Fitting a nanobody to the helical face of a plant importin domain

The target, an importin N-terminal domain-containing protein from Viridiplantae, presents a mostly helical site in which leucine, methionine and tyrosine side chains lie among serines and charged residues. A binder has to cover the nonpolar surface without stripping water from polar groups that it cannot then pair. The binder here is a nanobody, and each mutant is made from the running best and compared with it. All structures and binding effects described are predictions from computation, and none is an experimental measurement.

Target sequence: MESLAQLEALCERLYNSQNSIERAHAERTLKCFLTNADYISQCQYILDNASSPYALMMASSSLLKQVTDQSLPLQLRLDIRNILVACR

Starting nanobody: QVQLQESGGGLVQAGGSLRLSCAASGSSISDYELGWYRQAPGKQRELVAHSVSENLTVYADSVKGRFTISRDNAKNTVYLQMNSLKPEDTAVYYCNAMDLYSYLGGEMYWGQGTQVTVSS

Backbone model:
């Protein structure tokens, strides 16, 4: 996991930067971190530990989109749904 | 594609309440994540509230417990209920909609803003 502070800064740029190049860079960087086998654990860690609302937005939105992706195994989709139910 | 228009801003005393409305046209709000941002003079715009879905919301720490985002799909409208207002809440408030089809990011749509002024 990249440091939480680095992740929070990327999420703020993703949602709140007025510079489209900066937003696109943040999106690409975050996609690299969130496409590996630890994706759900990383998002849960963010939900449990981040103080930045932008990081909470990113993790919640990412998990919600995964829950609707029927190409994923059913048990994985249920596990994600349980994480989102517990989300603040 | 979606067009957003805020209303309900105004002048209110500290401790008071206001409800902001954001009317959407061109698309259904059910297809979007929805949010409210604010920008005070001389400061960066900041998130206030974000609704990932009807039951999944995120708030800035400074407004938790005082502000509530909500949706009315039948009226295609998003609300921000603001209670226990403080002078620090003075800002232009912007409604935001984000496309649901992308894992990260997507097209963002913004309203024109409505002024909220909280007097001490």
């Amino acid at each position: 996991m990249e440091s939480l502070a680095q992740l929070e800064a990327l999420c703020e740029r993703l949602y709140n930067s007025q510079n489209s190049i900066e937003r696109a860079h943040a999106e690409r960087t975050l996609k690299c971190f969130l496409t590996n086998a630890d994706y759900i654990s990383q998002c849960q860690y963010i939900l449990d530990n981040a103080s930045s609302p932008y990081a909470l937005m990113m993790a919640s939105s990412s998990l919600l989109k995964q829950v609707t992706d029927q190409s994923l195994p059913l048990q994985l989709r249920l596990d994600i749904r349980n994480i989102l139910v517990a989300c603040r | 594609q979606v067009q957003l228009q805020e209303s309900g801003g105004g002048l209110v005393q500290a401790g008071g309440s206001l409800r902001l409305s954001c009317a959407a046209s061109g698309s259904s709000i059910s297809d979007y994540e929805l949010g409210w941002y604010r920008q005070a003079p001389g400061k960066q715009r900041e998130l206030v509230a974000h609704s990932v879905s009807e039951n999944l919301t995120v708030y800035a720490d400074s407004v938790k417990g005082r502000f509530t985002i909500s949706r009315d799909n039948a009226k295609n409208t998003v609300y921000l209920q603001m209670n226990s207002l403080k002078p620090e809440d003075t800002a232009v408030y912007y409604c935001n909609a984000m496309d649901l089809y992308s894992y990260l990011g997507g097209e963002m749509y913004w309203g024109q803003g409505t002024q909220v002024t909280v007097s001490s």

Residues are numbered sequentially along each chain, not by an antibody scheme. At the start, the nanobody's framework Leu47 and CDR2 residues His50 and Val58 gather around target Met57, while framework Arg45 hydrogen-bonds to target Asn16 and CDR1 Glu33 to target Ser61. CDR3 reaches target Tyr15, Met58 and Lys65.

The first mutant changes Tyr103 to Arg and Gly105 to Val, both in CDR3, and is expected to be a stronger binder. Arg103 keeps the tyrosine's backbone hydrogen bond to target Lys65. The glycine only grazes target Leu14, whereas valine packs against both Leu14 and Tyr15, and the nanobody's Leu104 gains contacts with target Glu27 and Lys65. Covering nonpolar surface with valine is a plausible cause, although the substitutions are not tested separately. Both are carried forward.

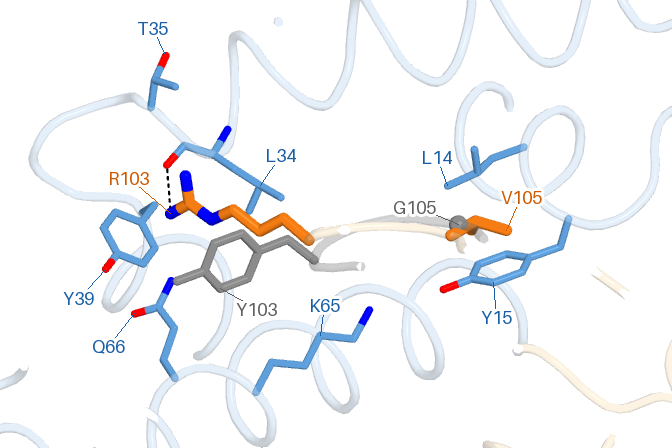
Tyr103 to Arg and Gly105 to Val near target Leu14, Tyr15 and Lys65, with old side chains gray, new ones orange and target residues blue. The close-ups each come from a single predicted structure, whose polar contacts are dashed; only those that persist from model to model count as bonds in the text.

With Asn55 to Trp and Leu56 to Trp in CDR2, the modelled interaction is essentially unchanged. Trp55 forms a backbone hydrogen bond with target Arg88, which asparagine hardly reaches. Trp56 adds a hydrogen bond to the leucine's contact with target Ser60 and spreads over Leu64, Leu84, Cys87 and Arg88, while the nanobody's Val52 loses Ser60. The extra contacts bring no predicted benefit, and neither tryptophan is kept.

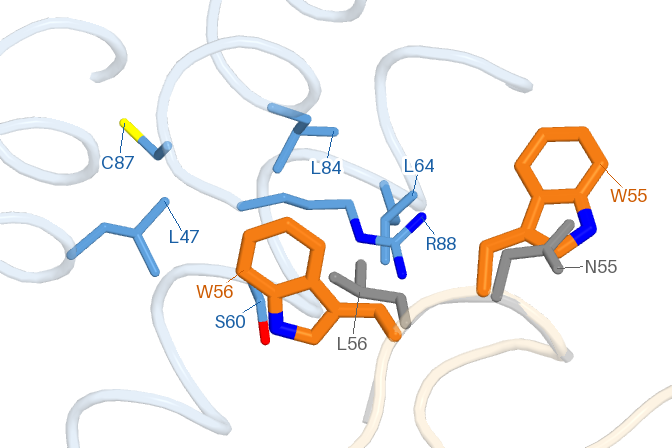
Asn55 to Trp and Leu56 to Trp with target Ser60, Leu64, Leu84, Cys87 and Arg88.

Changing Glu33 to His in CDR1 and Met98 to Gln in CDR3 makes the modelled interaction much weaker. The glutamate had hydrogen-bonded to target Ser61 and the methionine had packed against target Tyr15. No reliable bound arrangement emerges for the mutant, so new contacts cannot be described, nor the loss assigned to one substitution.

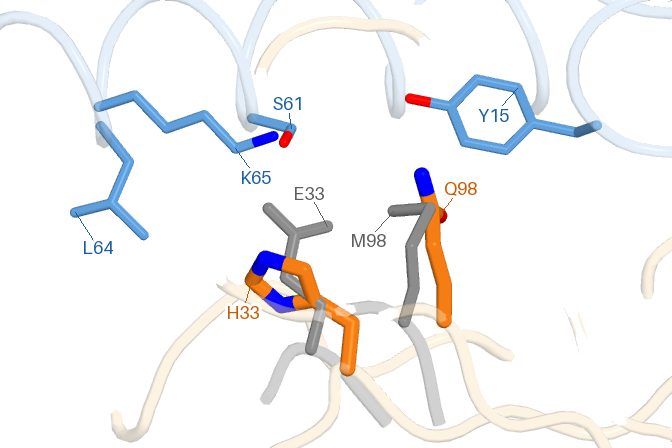
Glu33 to His and Met98 to Gln with target Tyr15, Ser61, Leu64 and Lys65.

Asn55 to Leu in CDR2, combined with Leu100 to Ile in CDR3, leaves predicted binding about where it was. Leu55 rests against target Arg88 more fully than asparagine does, and residue 100 only skims target Lys65 in either form. Added packing on Arg88 seems to be worth little, and the running best stands.

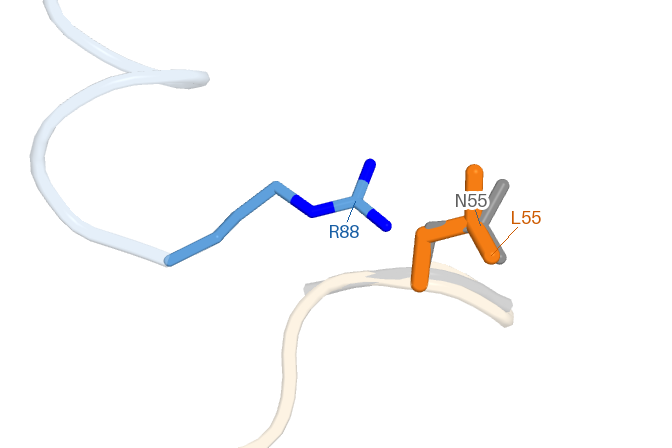
Asn55 to Leu beside target Arg88.

The mutant carrying His50 to Tyr in CDR2 and Ser102 to Asp in CDR3 is expected to bind more strongly. Tyrosine, like histidine, packs on target Met57, and its larger ring may suit the flexible, nonpolar methionine better. Asp102 gives up the serine's backbone hydrogen bond to target Lys65 and lies only loosely by Lys31 and Lys65, though its negative charge could be favorable there. Within CDR3, Met108 gains packing on target Tyr15 and Leu104 loses its backbone bond to Lys65. The contacts do not clearly explain the gain, but this pair joins the running best.

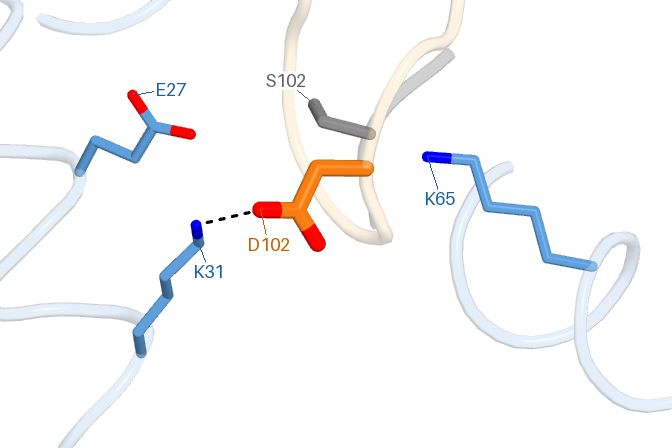
Ser102 to Asp with target Glu27, Lys31 and Lys65.

When Glu33 to His is paired with Tyr50 to Gln, the modelled interaction gets weaker. His33 finds no consistent partner to replace the hydrogen bond with target Ser61. Gln50 still lies against target Met57, but the nanobody's Val58 no longer does. Either the missing carboxylate or the missing aromatic ring could be responsible, and both substitutions are dropped.

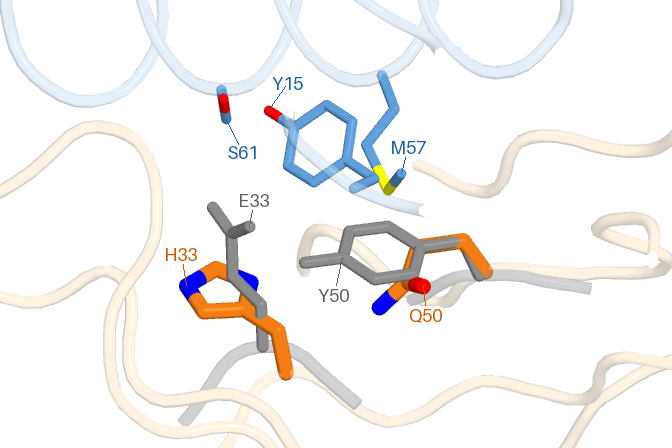
Glu33 to His and Tyr50 to Gln with target Tyr15, Met57 and Ser61.

Two CDR3 substitutions, Met98 to Asn and Leu100 to Ala, give a mutant that is expected to be a stronger binder. Asn98 largely withdraws from target Tyr15, and Ala100 exchanges the packing that leucine makes on target Lys65 in the running best for a backbone hydrogen bond. Other nanobody residues engage: Glu33 forms a salt bridge with Lys65, Tyr50 packs on Tyr15, and framework Tyr37 hydrogen-bonds to the Tyr15 backbone, although Leu104 leaves target Lys31. The smaller side chains may be making room for these better-matched partners. This mutant becomes the running best.

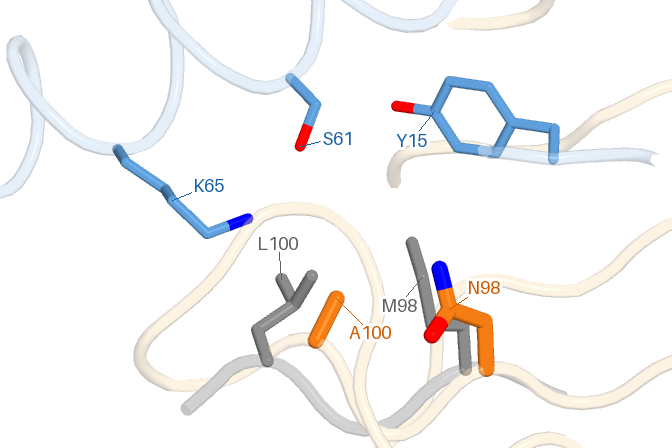
Met98 to Asn and Leu100 to Ala with target Tyr15, Ser61 and Lys65.

A much weaker binder is expected from Tyr50 to Ser in CDR2 together with Arg103 to Met in CDR3. The mutant cannot be placed on the target with confidence. Tyr50 had spanned target Tyr15 and Met57, which serine is probably too short to do, while Arg103 had only brushed target Glu27 and Lys65. The ring is the likelier loss, though removing the charge may also matter.

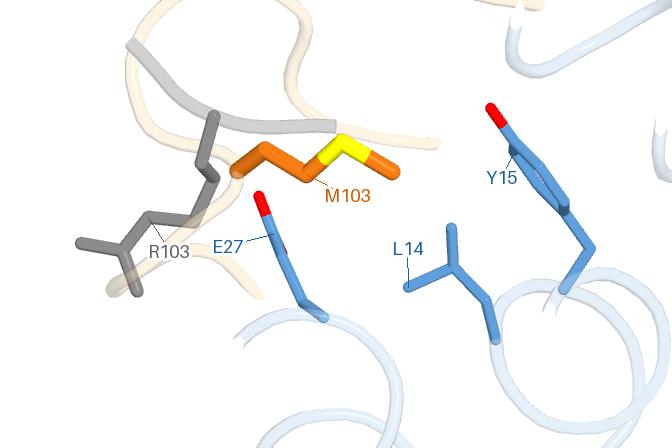
Arg103 to Met, laid onto the earlier design's pose, with target Leu14, Tyr15 and Glu27.

Asn98 to Ile and Tyr101 to Trp, both in CDR3, weaken the modelled interaction. Ile98 restores packing on target Tyr15, and Trp101 loses even the tyrosine's faint contact with target Lys65. The nanobody's Tyr50 comes off Tyr15, the Glu33 salt bridge opens, and Leu104 shifts from target Met58 to Lys31, while Arg103 gains a backbone bond to Lys65. As with methionine earlier, a hydrophobic residue at 98 may compete with Tyr50 for the same target ring. The pair is not retained.

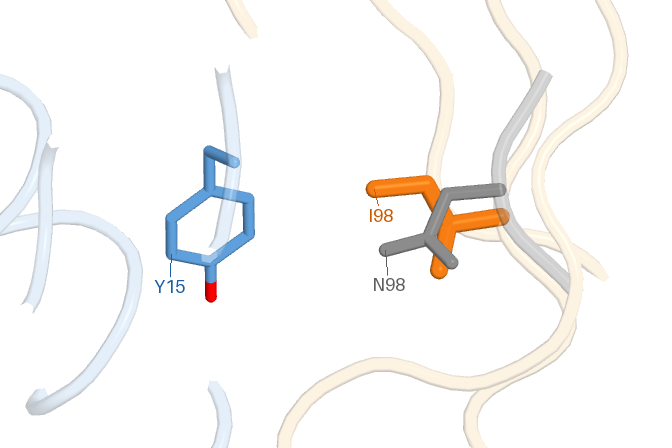
Asn98 to Ile beside target Tyr15.

For Glu33 to Trp in CDR1 with Leu104 to Arg in CDR3, the modelled interaction gets far weaker. No dependable complex is predicted. Tryptophan cannot reproduce the glutamate's pairing with target Ser61 and Lys65, and arginine brings a charge to where leucine packed among target Leu14, Glu27, Met58 and Ser62. Either mismatch might be enough.

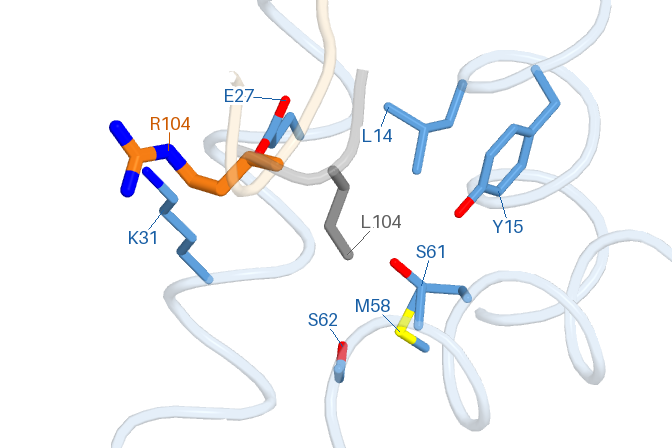
Leu104 to Arg, laid onto the earlier design's pose, with target Leu14, Glu27, Met58 and Ser62.

The CDR3 mutant with Leu104 to Pro and Met108 to Ile is expected to be a weaker binder. Of the leucine's partners, proline keeps only target Leu14, and the backbone hydrogen bond to target Glu27 disappears, consistent with proline's lack of an amide hydrogen. Ile108 scarcely reaches target Arg23, whereas methionine lay along both Arg23 and Tyr15. A new salt bridge from the nanobody's Arg103 to Glu27 apparently fails to compensate, so the running best is unchanged.

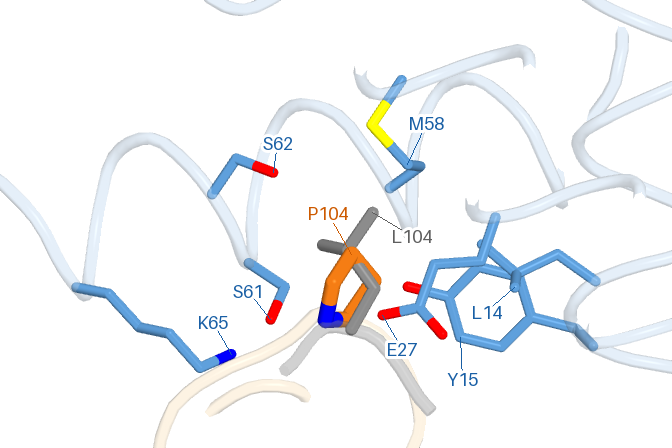
Leu104 to Pro with target Leu14, Glu27, Met58 and Ser62.

Introducing Glu33 to Val in CDR1 and Leu56 to Ile in CDR2 greatly weakens the modelled interaction. Val33 packs on target Met57 but cannot bond to Ser61 or Lys65, and Ile56 keeps target Leu84 while losing Ser60 and Leu64. The nanobody's Tyr50, Val58 and Leu104 also lose target Tyr15, Met57 and Met58, respectively. CDR3 makes new polar contacts, including an Arg103 salt bridge to target Glu27, but these seem a poor exchange for the disrupted packing.

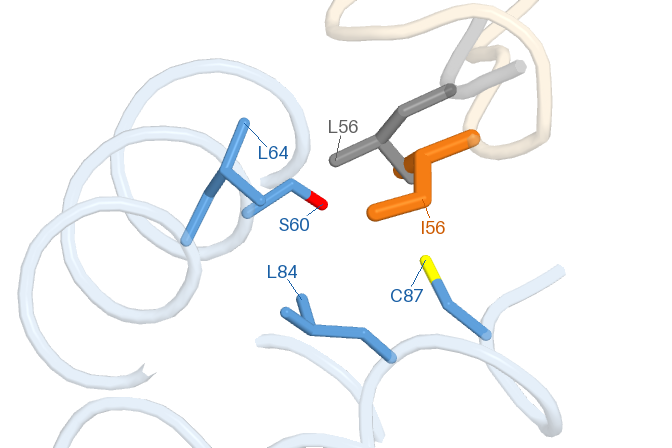
Leu56 to Ile with target Ser60, Leu64, Leu84 and Cys87.

Asn55 to Arg in CDR2 and Tyr101 to Ser in CDR3 make no appreciable difference to predicted binding. Residue 55 remains at the fringe of target Arg88, and Ser101 loses the tyrosine's marginal contact with target Lys65. The nanobody's Glu33 also loses its salt bridge, which suggests that this bridge alone is not decisive. Neither substitution is adopted.

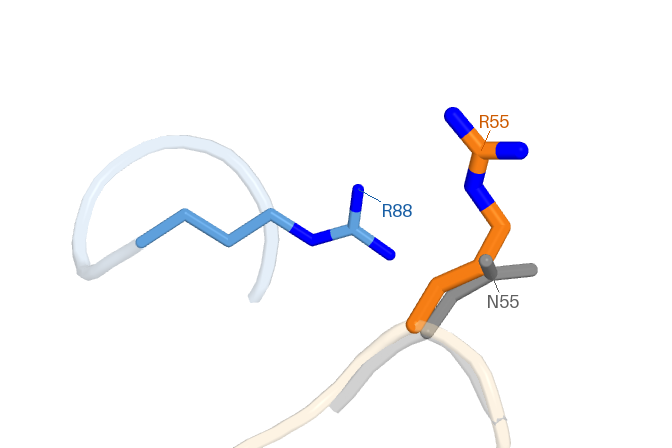
Asn55 to Arg beside target Arg88.

With Glu33 to Leu in CDR1 and Val105 to Ile in CDR3, the nanobody is expected to be a far weaker binder. Leu33 makes only glancing contact with target Ser61. Ile105 still covers target Leu14 and Tyr15 but lacks the valine's backbone bond to Glu27. Although Arg103 and Leu104 pick up contacts, the nanobody's Tyr37, Leu47 and Tyr50 lose packing on target Asn16, Met57 and Tyr15, respectively. The spread of losses suggests that Glu33 helps to seat the whole nanobody, though it is never substituted alone.

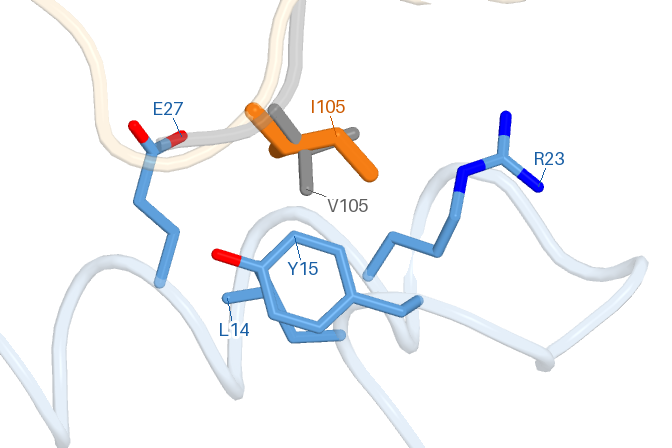
Val105 to Ile with target Leu14, Tyr15, Arg23 and Glu27.

The modelled interaction gets weaker on changing Leu104 to Trp and Val105 to Phe in CDR3. Trp104 retains target Leu14, Glu27 and Met58 and reaches Lys31, but loses Ser62 and its backbone bond to Glu27. Phe105 leaves Leu14 and Tyr15 to lie against Glu27, keeping its own backbone bond. The nanobody also loses the Glu33 salt bridge and the packing of its Leu56 on target Leu64. Two large rings probably exceed the available space, and they are discarded.

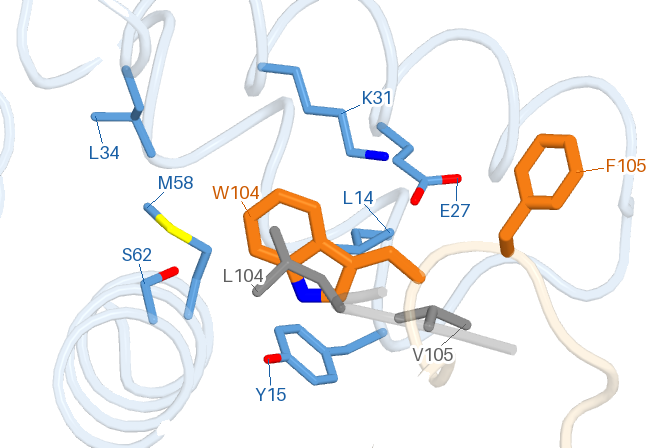
Leu104 to Trp and Val105 to Phe with target Leu14, Tyr15, Glu27, Lys31 and Met58.

Tyr101 to Phe and Arg103 to Lys, both in CDR3, yield a mutant expected to bind about as well as the running best. Old and new side chains alike sit at the edge of the interface, 101 near target Lys65 and 103 near Glu27 and Lys65. The nanobody's Met108 loses its packing on target Arg23 at no evident cost, and the running best remains.

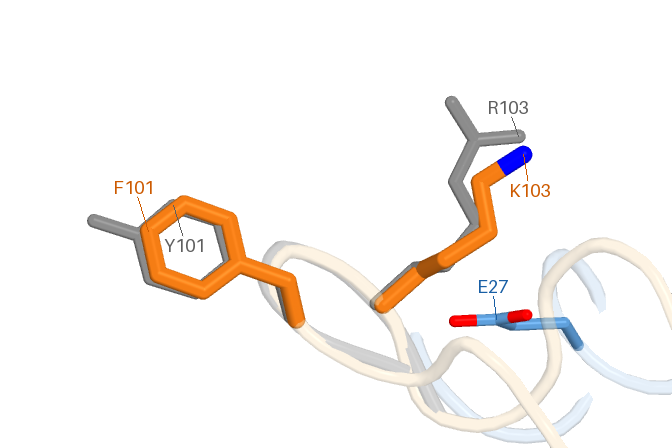
Tyr101 to Phe and Arg103 to Lys with target Glu27.

The best design overall therefore carries His50 to Tyr, Met98 to Asn, Leu100 to Ala, Ser102 to Asp, Tyr103 to Arg and Gly105 to Val. It is expected to be a much stronger binder than the starting nanobody, and its interface is predicted with confidence.

Final nanobody: QVQLQESGGGLVQAGGSLRLSCAASGSSISDYELGWYRQAPGKQRELVAYSVSENLTVYADSVKGRFTISRDNAKNTVYLQMNSLKPEDTAVYYCNANDAYDRLVGEMYWGQGTQVTVSS

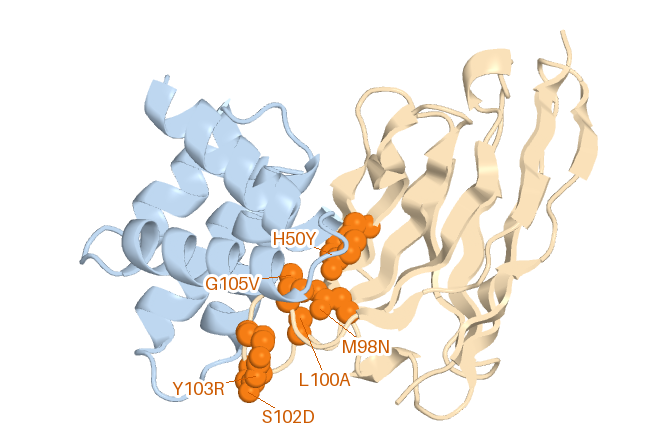
The final complex, with the target pale blue, the nanobody pale orange and side chains that differ from the start as orange spheres.

For this target, the predictions favor a binder that covers target Leu14, Tyr15, Met57 and Met58 with well-fitted nonpolar groups: an aromatic ring at nanobody position 50, leucine at 104 and valine at 105, supported by Leu47, Leu56, Val58 and Met108. They favor glutamate at 33, facing target Ser61 and Lys65, and smaller residues at 98 and 100, where asparagine and alanine appear to leave room for their neighbors. Framework Tyr37 and Arg45, never varied, hold target Tyr15 and Asn16. Position 55 tolerates varied chemistry, and 101 accepts serine or phenylalanine. Because all substitutions come in pairs, the individual preferences remain inferences, but the predictions argue against replacing Glu33, shrinking Tyr50, returning hydrophobic bulk to 98, putting arginine or proline at 104, or crowding 104 and 105 with large rings.